Substitutions in a nanobody modelled against an Fe(2+)-trafficking protein

A tryptophan, one of a pair on the same helix, is the bulkiest residue at the site studied here, a patch of helices and loops on the Fe(2+)-trafficking protein from Acidobacteriota. Every structure and binding outcome below came from computation, and none from experiment.

Target sequence: MEDIGCSRCGVAPFTRLERAPLPGPVGEKVRERVCPACWREWLGMQVRVINEYRLVPAEPQQYEYLLAQMKAFLNLKDD

Starting nanobody (VHH), 117 residues: QVQLVESGGGLVQAGGSLRLSCAASGITLDERINAWYRQDPGKQRALVARINLYGDTLYDDSVKGRFTISRDNAKNTVHLQMNSLKPEDTAVYYCNAFDLGYMAPYWGQGTQVTVSS

A model of the two together, with the target as the first chain:
Amino acid sequence: MEDIGCSRCGVAPFTRLERAPLPGPVGEKVRERVCPACWREWLGMQVRVINEYRLVPAEPQQYEYLLAQMKAFLNLKDD
Amino acid sequence: QVQLVESGGGLVQAGGSLRLSCAASGITLDERINAWYRQDPGKQRALVARINLYGDTLYDDSVKGRFTISRDNAKNTVHLQMNSLKPEDTAVYYCNAFDLGYMAPYWGQGTQVTVSS
């Protein structure tokens, strides 16, 4: 099976995360398209985004903002 | 299984103090963003206070100077010290933790705080 490279760094092939790293269809897309190294880079960046913008991610509007930042960082396009 | 359990609510007179506690199991709070929310009947939950991974805090303007959020890593608890309480602080208070790795919130069951005039 020929792998599409990681959406962010382009590495191919890559071992996928064992499970979707967040809930819902977006989590399945991350598992499919993003290598573990780039996911770990997002986890570090997530902390910076939350601190810089003083996000309260449990607030639905701010959660959507955080997801949008994740998609931009990981180069995930809309379906 | 992740569980957040609030305690410390109750009835108090205006000007009084309460200390809310939230004990976590199944997760470690120091790896999360922790918050207290409160909810008046018929309204949405509103942020009261937040503490991030580095210990930086954020407070709603209505509670600044009166409430203090803190985290005890050894006990895996988060607290809300509420001083100079007003009747307007009457609400159900909810403990919240945001799991950065899973990008999802966890909520406690809520504890009632009632401030009489």

Residues were numbered sequentially along each chain, without an antibody numbering scheme. The starting design, which could not be placed reliably on the target, served as the first lead.

1. The substitution N96G, at the base of the binder's CDR3, left predicted affinity about the same. It removed a polar side chain and freed the backbone, but the binding mode remained uncertain with either residue. The starting design stayed in the lead.

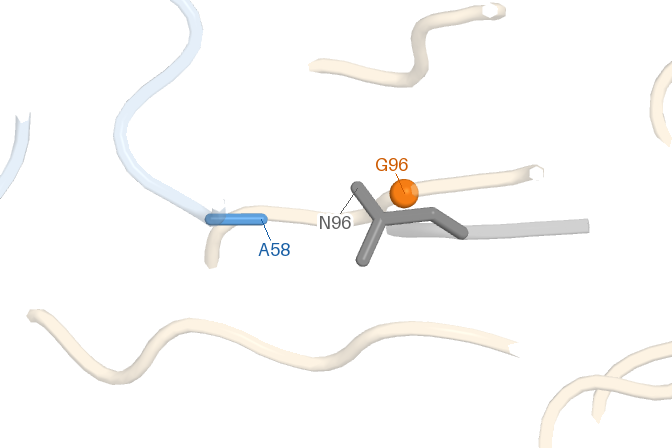
N96G near target A58, with the old side chain in gray, the new one in orange and target residues in blue. Each close-up shows one of several predicted models, with close polar atoms joined by dashes; the text counts only contacts that most of the models share.

2. With I33T in CDR1, predicted affinity fell. Threonine is smaller and more polar than isoleucine, so a loss of hydrophobic surface was a possible cause. Neither version was docked convincingly enough to check this, and I33 was kept.

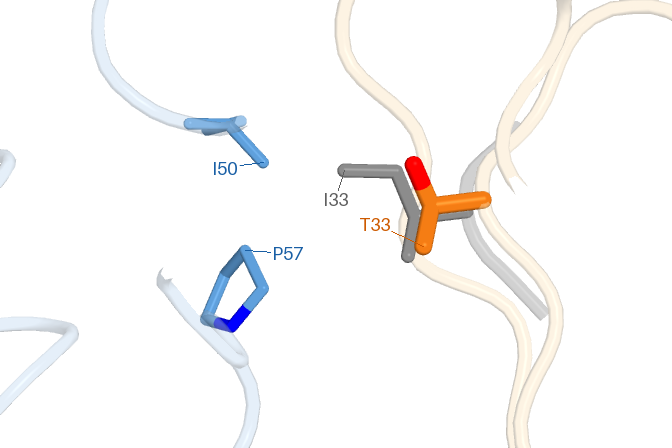
I33T with target I50 and P57.

3. L29G, also in CDR1, raised predicted affinity sharply. The nanobody now settled on the target, yet G29 itself formed no lasting contact. The effect was presumably indirect: removing the leucine may have let the loop adopt a shape that suited the site. This candidate became the current lead.

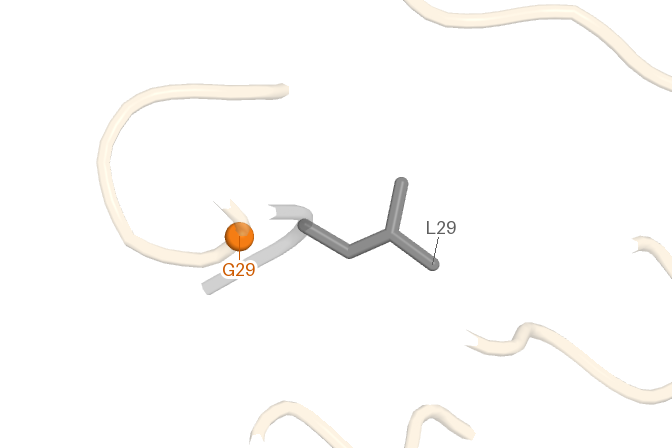
L29G, with no target residue near enough to be drawn.

4. The candidate carrying L53T and Y54D in CDR2 was expected to be a stronger binder. Binder L53 had rested against target V47, whereas threonine hydrogen-bonded to target N51. Binder Y54 had lain against N51, which aspartate only grazed. Elsewhere, binder D56 gained a salt bridge to target R54, and binder R50 came close to that same positive charge. A more polar, more acidic loop plausibly suited this polar edge of the site, although the two effects could not be separated. Both substitutions were carried forward.

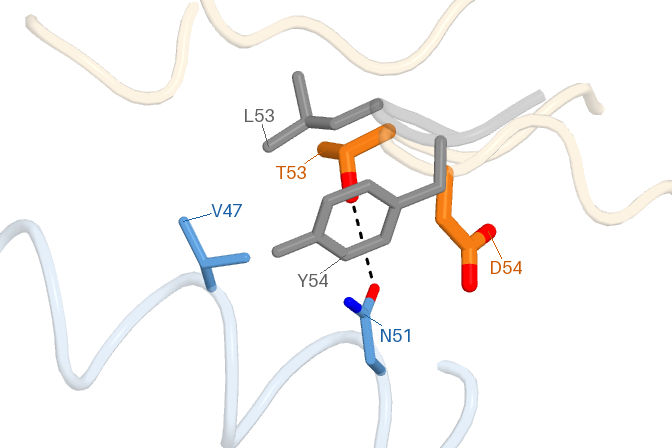
L53T and Y54D with target V47 and N51.

5. Predicted affinity was essentially unchanged by D56E in CDR2. The longer acid preserved the salt bridge to target R54, and binder R50 no longer sat close to that arginine. Relieving this like-charge approach brought no evident benefit, and the current lead kept D56.

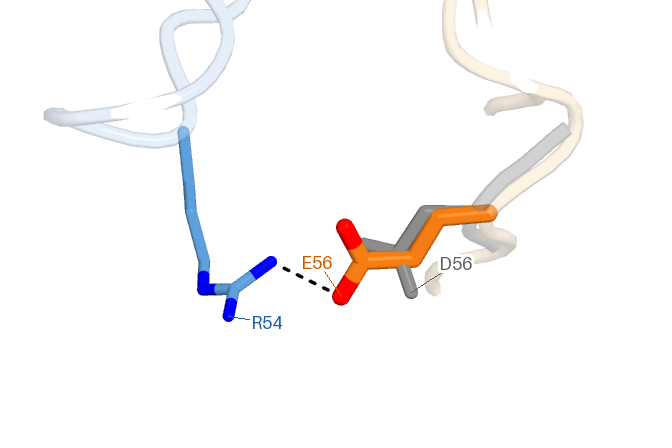
D56E with target R54.

6. A104I in CDR3 produced a large fall in predicted affinity. Both alanine and isoleucine lay against target P23. Binder W107 gained contact with target A58, while binder M103 lost contact with target W39. The larger side chain may have crowded the loop, but the contacts did not explain so steep a fall. A104 was retained.

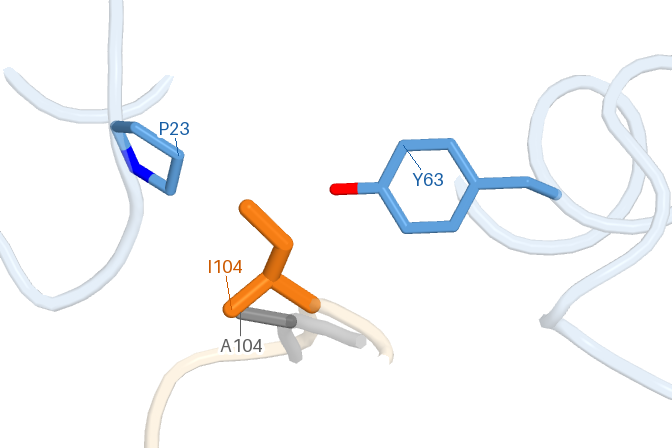
A104I with target P23 and Y63.

7. G101E, in CDR3, made little difference to predicted affinity. Glycine had only brushed target P21 and L43, and glutamate did the same while also skimming W39. The position apparently had room for a side chain, but the acid found no partner. The current lead was unchanged.

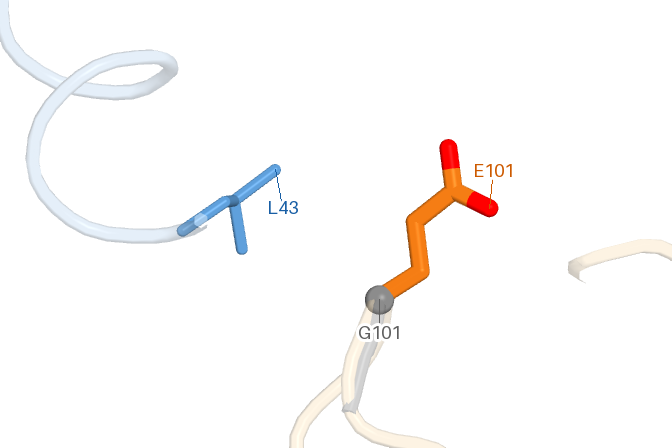
G101E with target L43.

8. Predicted affinity rose with P105N in CDR3. Asparagine kept the proline's contact with target A58 and added a hydrogen bond to the backbone of target P57, a bond that proline has no donor to make. The framework also engaged, with binder Y37 and W107 meeting A58 and binder L47 meeting target V56, although binder M103 lost touch with W39. The new bond and a closer fit along this target loop probably accounted for the gain. This candidate took over as the current lead.

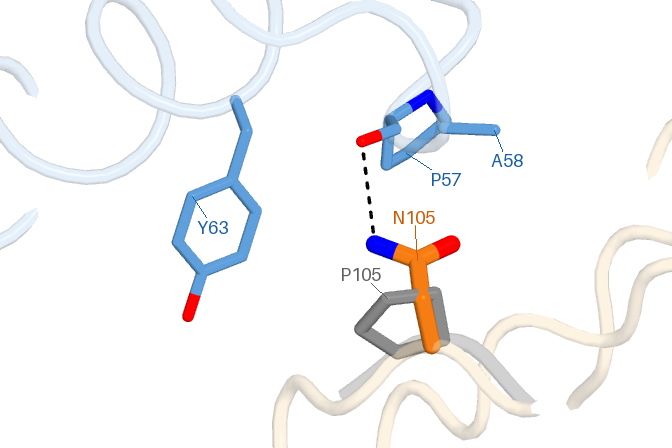
P105N with target P57, A58 and Y63.

9. Y102E in CDR3 gave a candidate expected to be a weaker binder. The tyrosine ring had covered target P21, L22 and P23, which glutamate scarcely reached. Binder M103 also traded target Q46 for L67. Prolines stack well with aromatic rings, and a flexible acid was probably a poor match for this nonpolar stretch. Y102 stayed.

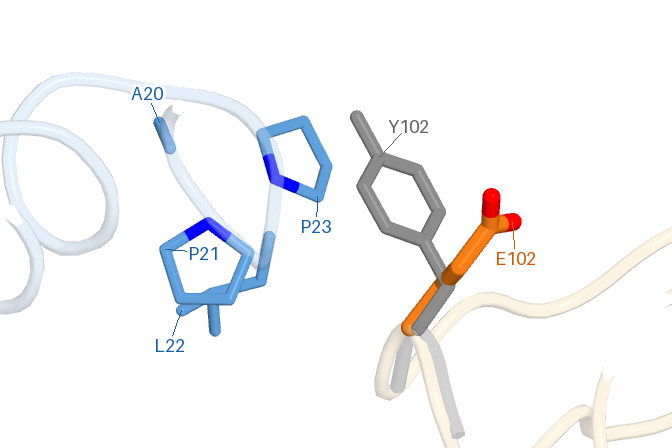
Y102E with target A20, P21, L22 and P23.

10. Combining D56K in CDR2 with F98L in CDR3 lowered predicted affinity steeply. In the current lead, D56 paired with target R54, and F98 nestled among target P57, Y63 and L66. The candidate could no longer be placed reliably. Lysine could have repelled R54, and leucine could have underfilled the hydrophobic pocket, but their shares were unresolved. Neither was adopted.

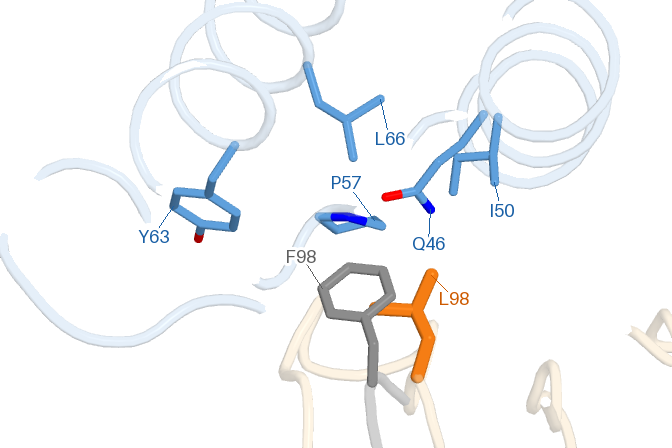
F98L with target Q46, I50, P57, Y63 and L66.

11. The single CDR3 substitution F98Q was expected to give a much weaker binder. The ring's contacts with target P57, Y63 and L66 gave way to an undefined binding mode. A change at this position alone was therefore enough to unsettle the modelled complex, likely because a polar amide could not replace a flat hydrophobic ring. F98 was kept.

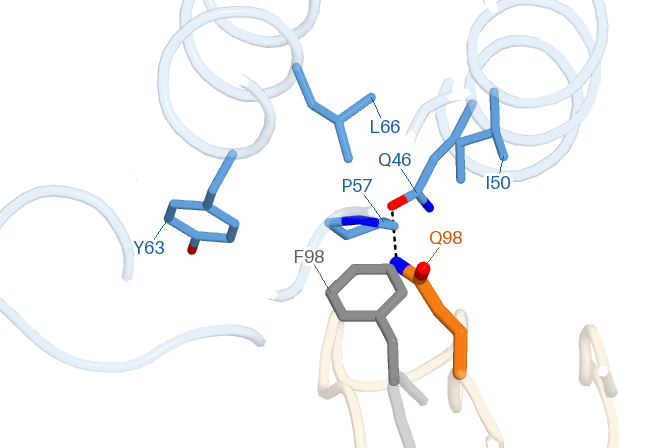
F98Q with target Q46, I50, P57, Y63 and L66.

12. Predicted affinity held roughly level with I33M in CDR1 and D54N in CDR2. Methionine kept the isoleucine's contact with target P57 but not with I50, and asparagine, like aspartate, only grazed target N51. Binder R50 lost contact with target V56, and the salt bridge from binder D56 to target R54 disappeared. These contacts thus seemed dispensable here, and the current lead stood.

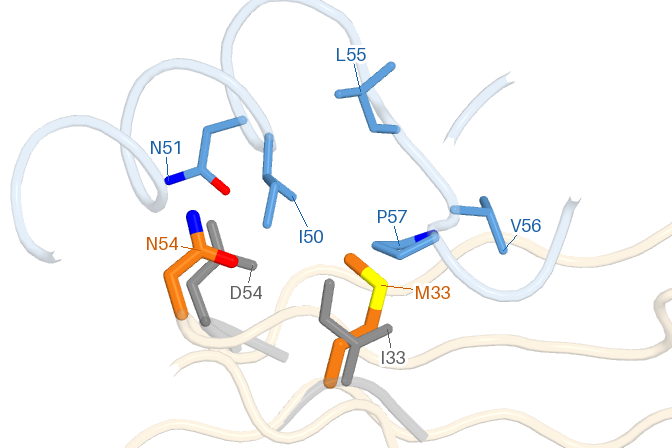
I33M and D54N with target I50, N51, L55, V56 and P57.

13. When G101R was introduced into CDR3, predicted affinity fell. Arginine, like glycine, made only glancing contact with target P21, W39 and L43. Its neighbours changed more: binder Y102 came away from target L22 and P23, and binder M103 exchanged Q46 for L67. Since glutamate had been tolerated, arginine's greater length or positive charge may have disturbed the loop. G101 was retained.

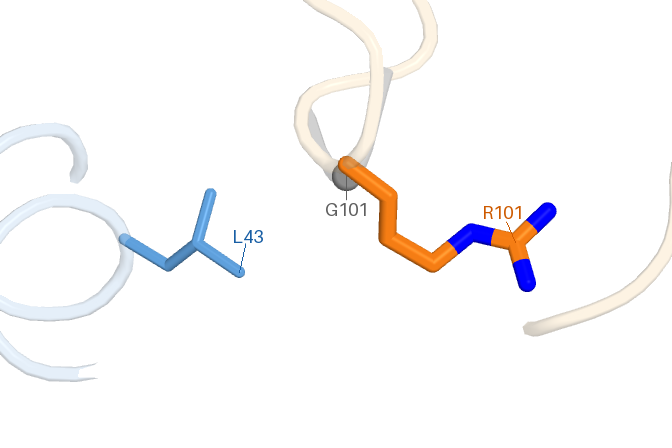
G101R with target L43.

14. E31I in CDR1 together with L58I in CDR2 had no clear effect on predicted affinity. The glutamate's faint contact with target V47 was lost. Binder L58 had skimmed target R54 and V56, whereas isoleucine sat firmly against R54, and binder R50 gained a hydrogen bond to that residue's backbone. The changes were either minor or offsetting, and neither substitution was carried forward.

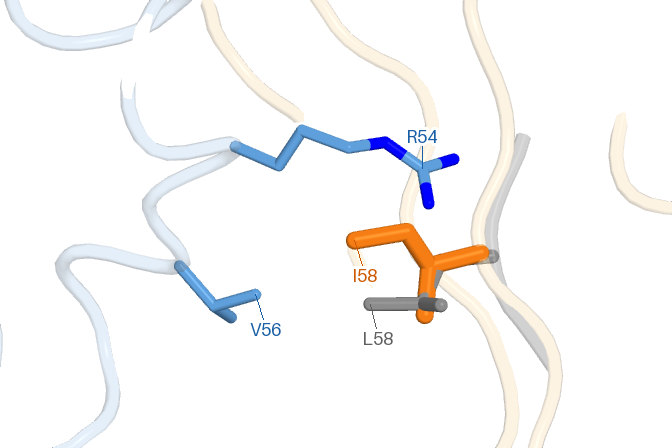
L58I with target R54 and V56.

15. The CDR3 candidate A104T was expected to bind about as well as the current lead. Alanine touched target P23 only lightly in this background, as did threonine. A small branched residue was thus accepted where the larger isoleucine had been costly in an earlier lead, consistent with limited space. A104 remained.

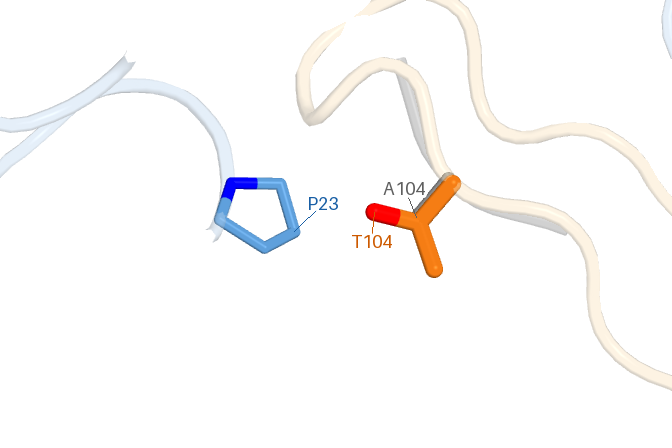
A104T with target P23.

16. With D56N in CDR2 and Y102F in CDR3, predicted affinity hardly moved. Asparagine gave up the salt bridge to target R54, and binder R50 drew away from both R54 and V56. Phenylalanine covered target P21, L22 and P23 as tyrosine had. This suggested that the ring mattered more than its hydroxyl, and again that the salt bridge was optional. The current lead was kept.

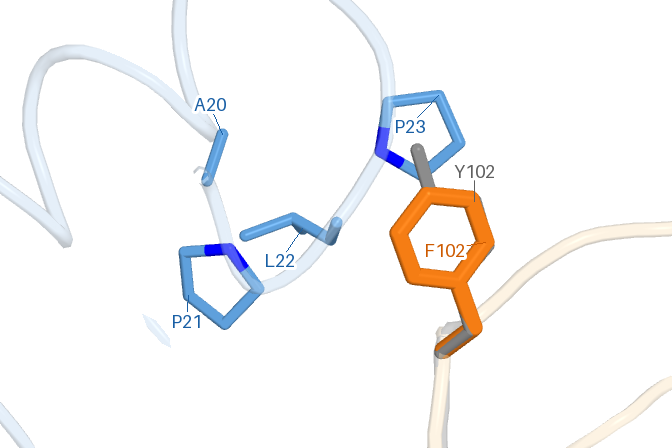
Y102F with target A20, P21, L22 and P23.

17. A weaker binder was expected from I33L in CDR1 combined with Y102P in CDR3. Leucine preserved the contacts with target I50 and P57, but proline made only slight contact with P21, L22 and P23. Binder M103 left target W42, Q46 and M70 for Y63 and L67. Loss of the ring and a constrained backbone were the likelier causes, though the pairing prevented a firm assignment. Both substitutions were dropped.

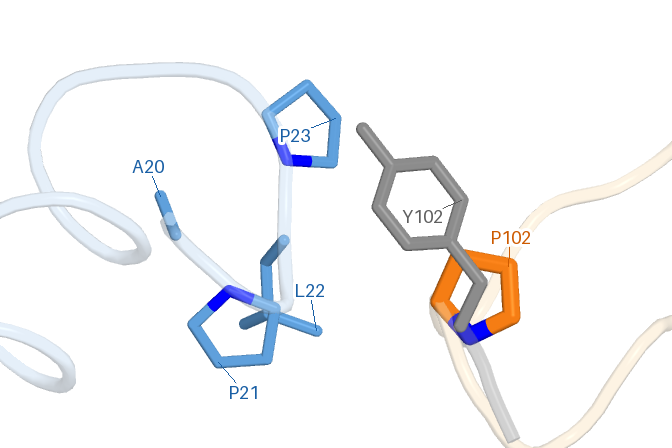
Y102P with target A20, P21, L22 and P23.

18. F98Y in CDR3 left predicted affinity near that of the current lead. Tyrosine kept the ring's contacts with target P57, Y63 and L66 and added a hydrogen bond to target Q46, while binder M103 lost its contact with Q46. The pocket appeared to accept either ring, with no net reward for the hydroxyl. F98 stayed.

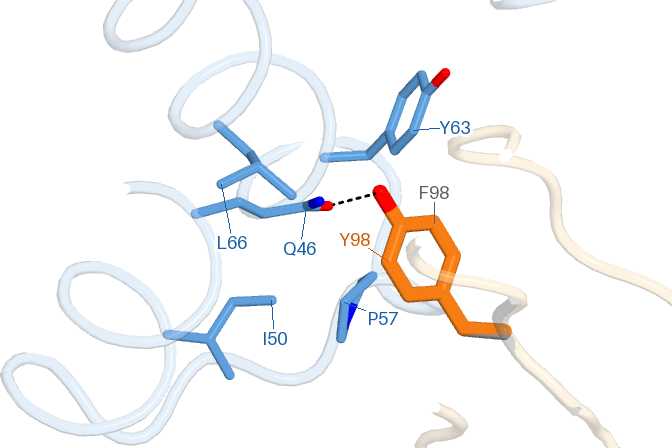
F98Y with target Q46, I50, P57, Y63 and L66.

19. Predicted affinity dropped sharply with F98I and Y102D, both in CDR3. Isoleucine met target P57 and A58 but no longer reached Y63 or L66, and aspartate only brushed P21, L22 and P23. Binder Y37 lost target A58, and binder R50 and D56 both parted from target R54. Removing both rings probably undermined the interface, in keeping with earlier results at each position. The candidate was set aside.

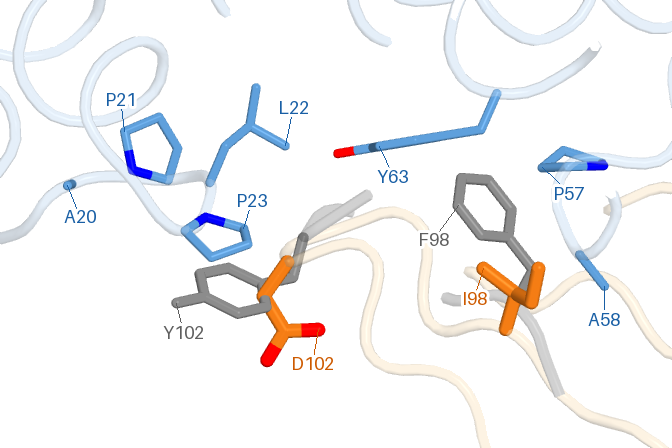
F98I and Y102D with target A20, P21, L22, P23, P57, A58 and Y63.

The best design overall was candidate 8, carrying L29G, L53T, Y54D and P105N. It had a confidently modelled interface and was expected to be a far stronger binder than the starting design.

Final sequence: QVQLVESGGGLVQAGGSLRLSCAASGITGDERINAWYRQDPGKQRALVARINTDGDTLYDDSVKGRFTISRDNAKNTVHLQMNSLKPEDTAVYYCNAFDLGYMANYWGQGTQVTVSS

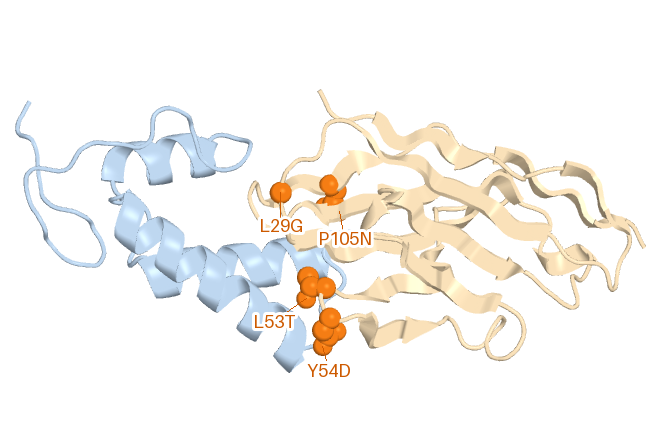
The final complex, with the target in pale blue, the binder in pale orange and side chains that differ from the start as orange spheres.

For this target, the predictions favored a hydrophobic CDR3 with aromatic rings at two binder positions: 98, against target P57, Y63 and L66, and 102, over target P21 to P23. Phenylalanine or tyrosine served at either. Binder L100 lay against target Q46, V47 and I50, and binder M103 against L22, W42, Q46, L66 and M70, with backbone hydrogen bonds to Q46 and Y63 respectively. Neither was varied, so their importance was inferred from contacts alone.

Along the target loop from V56 to E59, the predictions favored asparagine at binder position 105 to bond with the backbone, supported by framework Y37, L47 and W107 and a hydrophobic residue at 33. They also favored glycine at binder position 29 and the polar T53 and D54 pair in CDR2. That loop hydrogen-bonded to target N51 and R54 through binder N52 and T57 in the final model, while its salt bridge appeared expendable. The changes to avoid, on these predictions, were nonaromatic residues at binder positions 98 and 102, arginine at 101 and a residue as bulky as isoleucine at 104.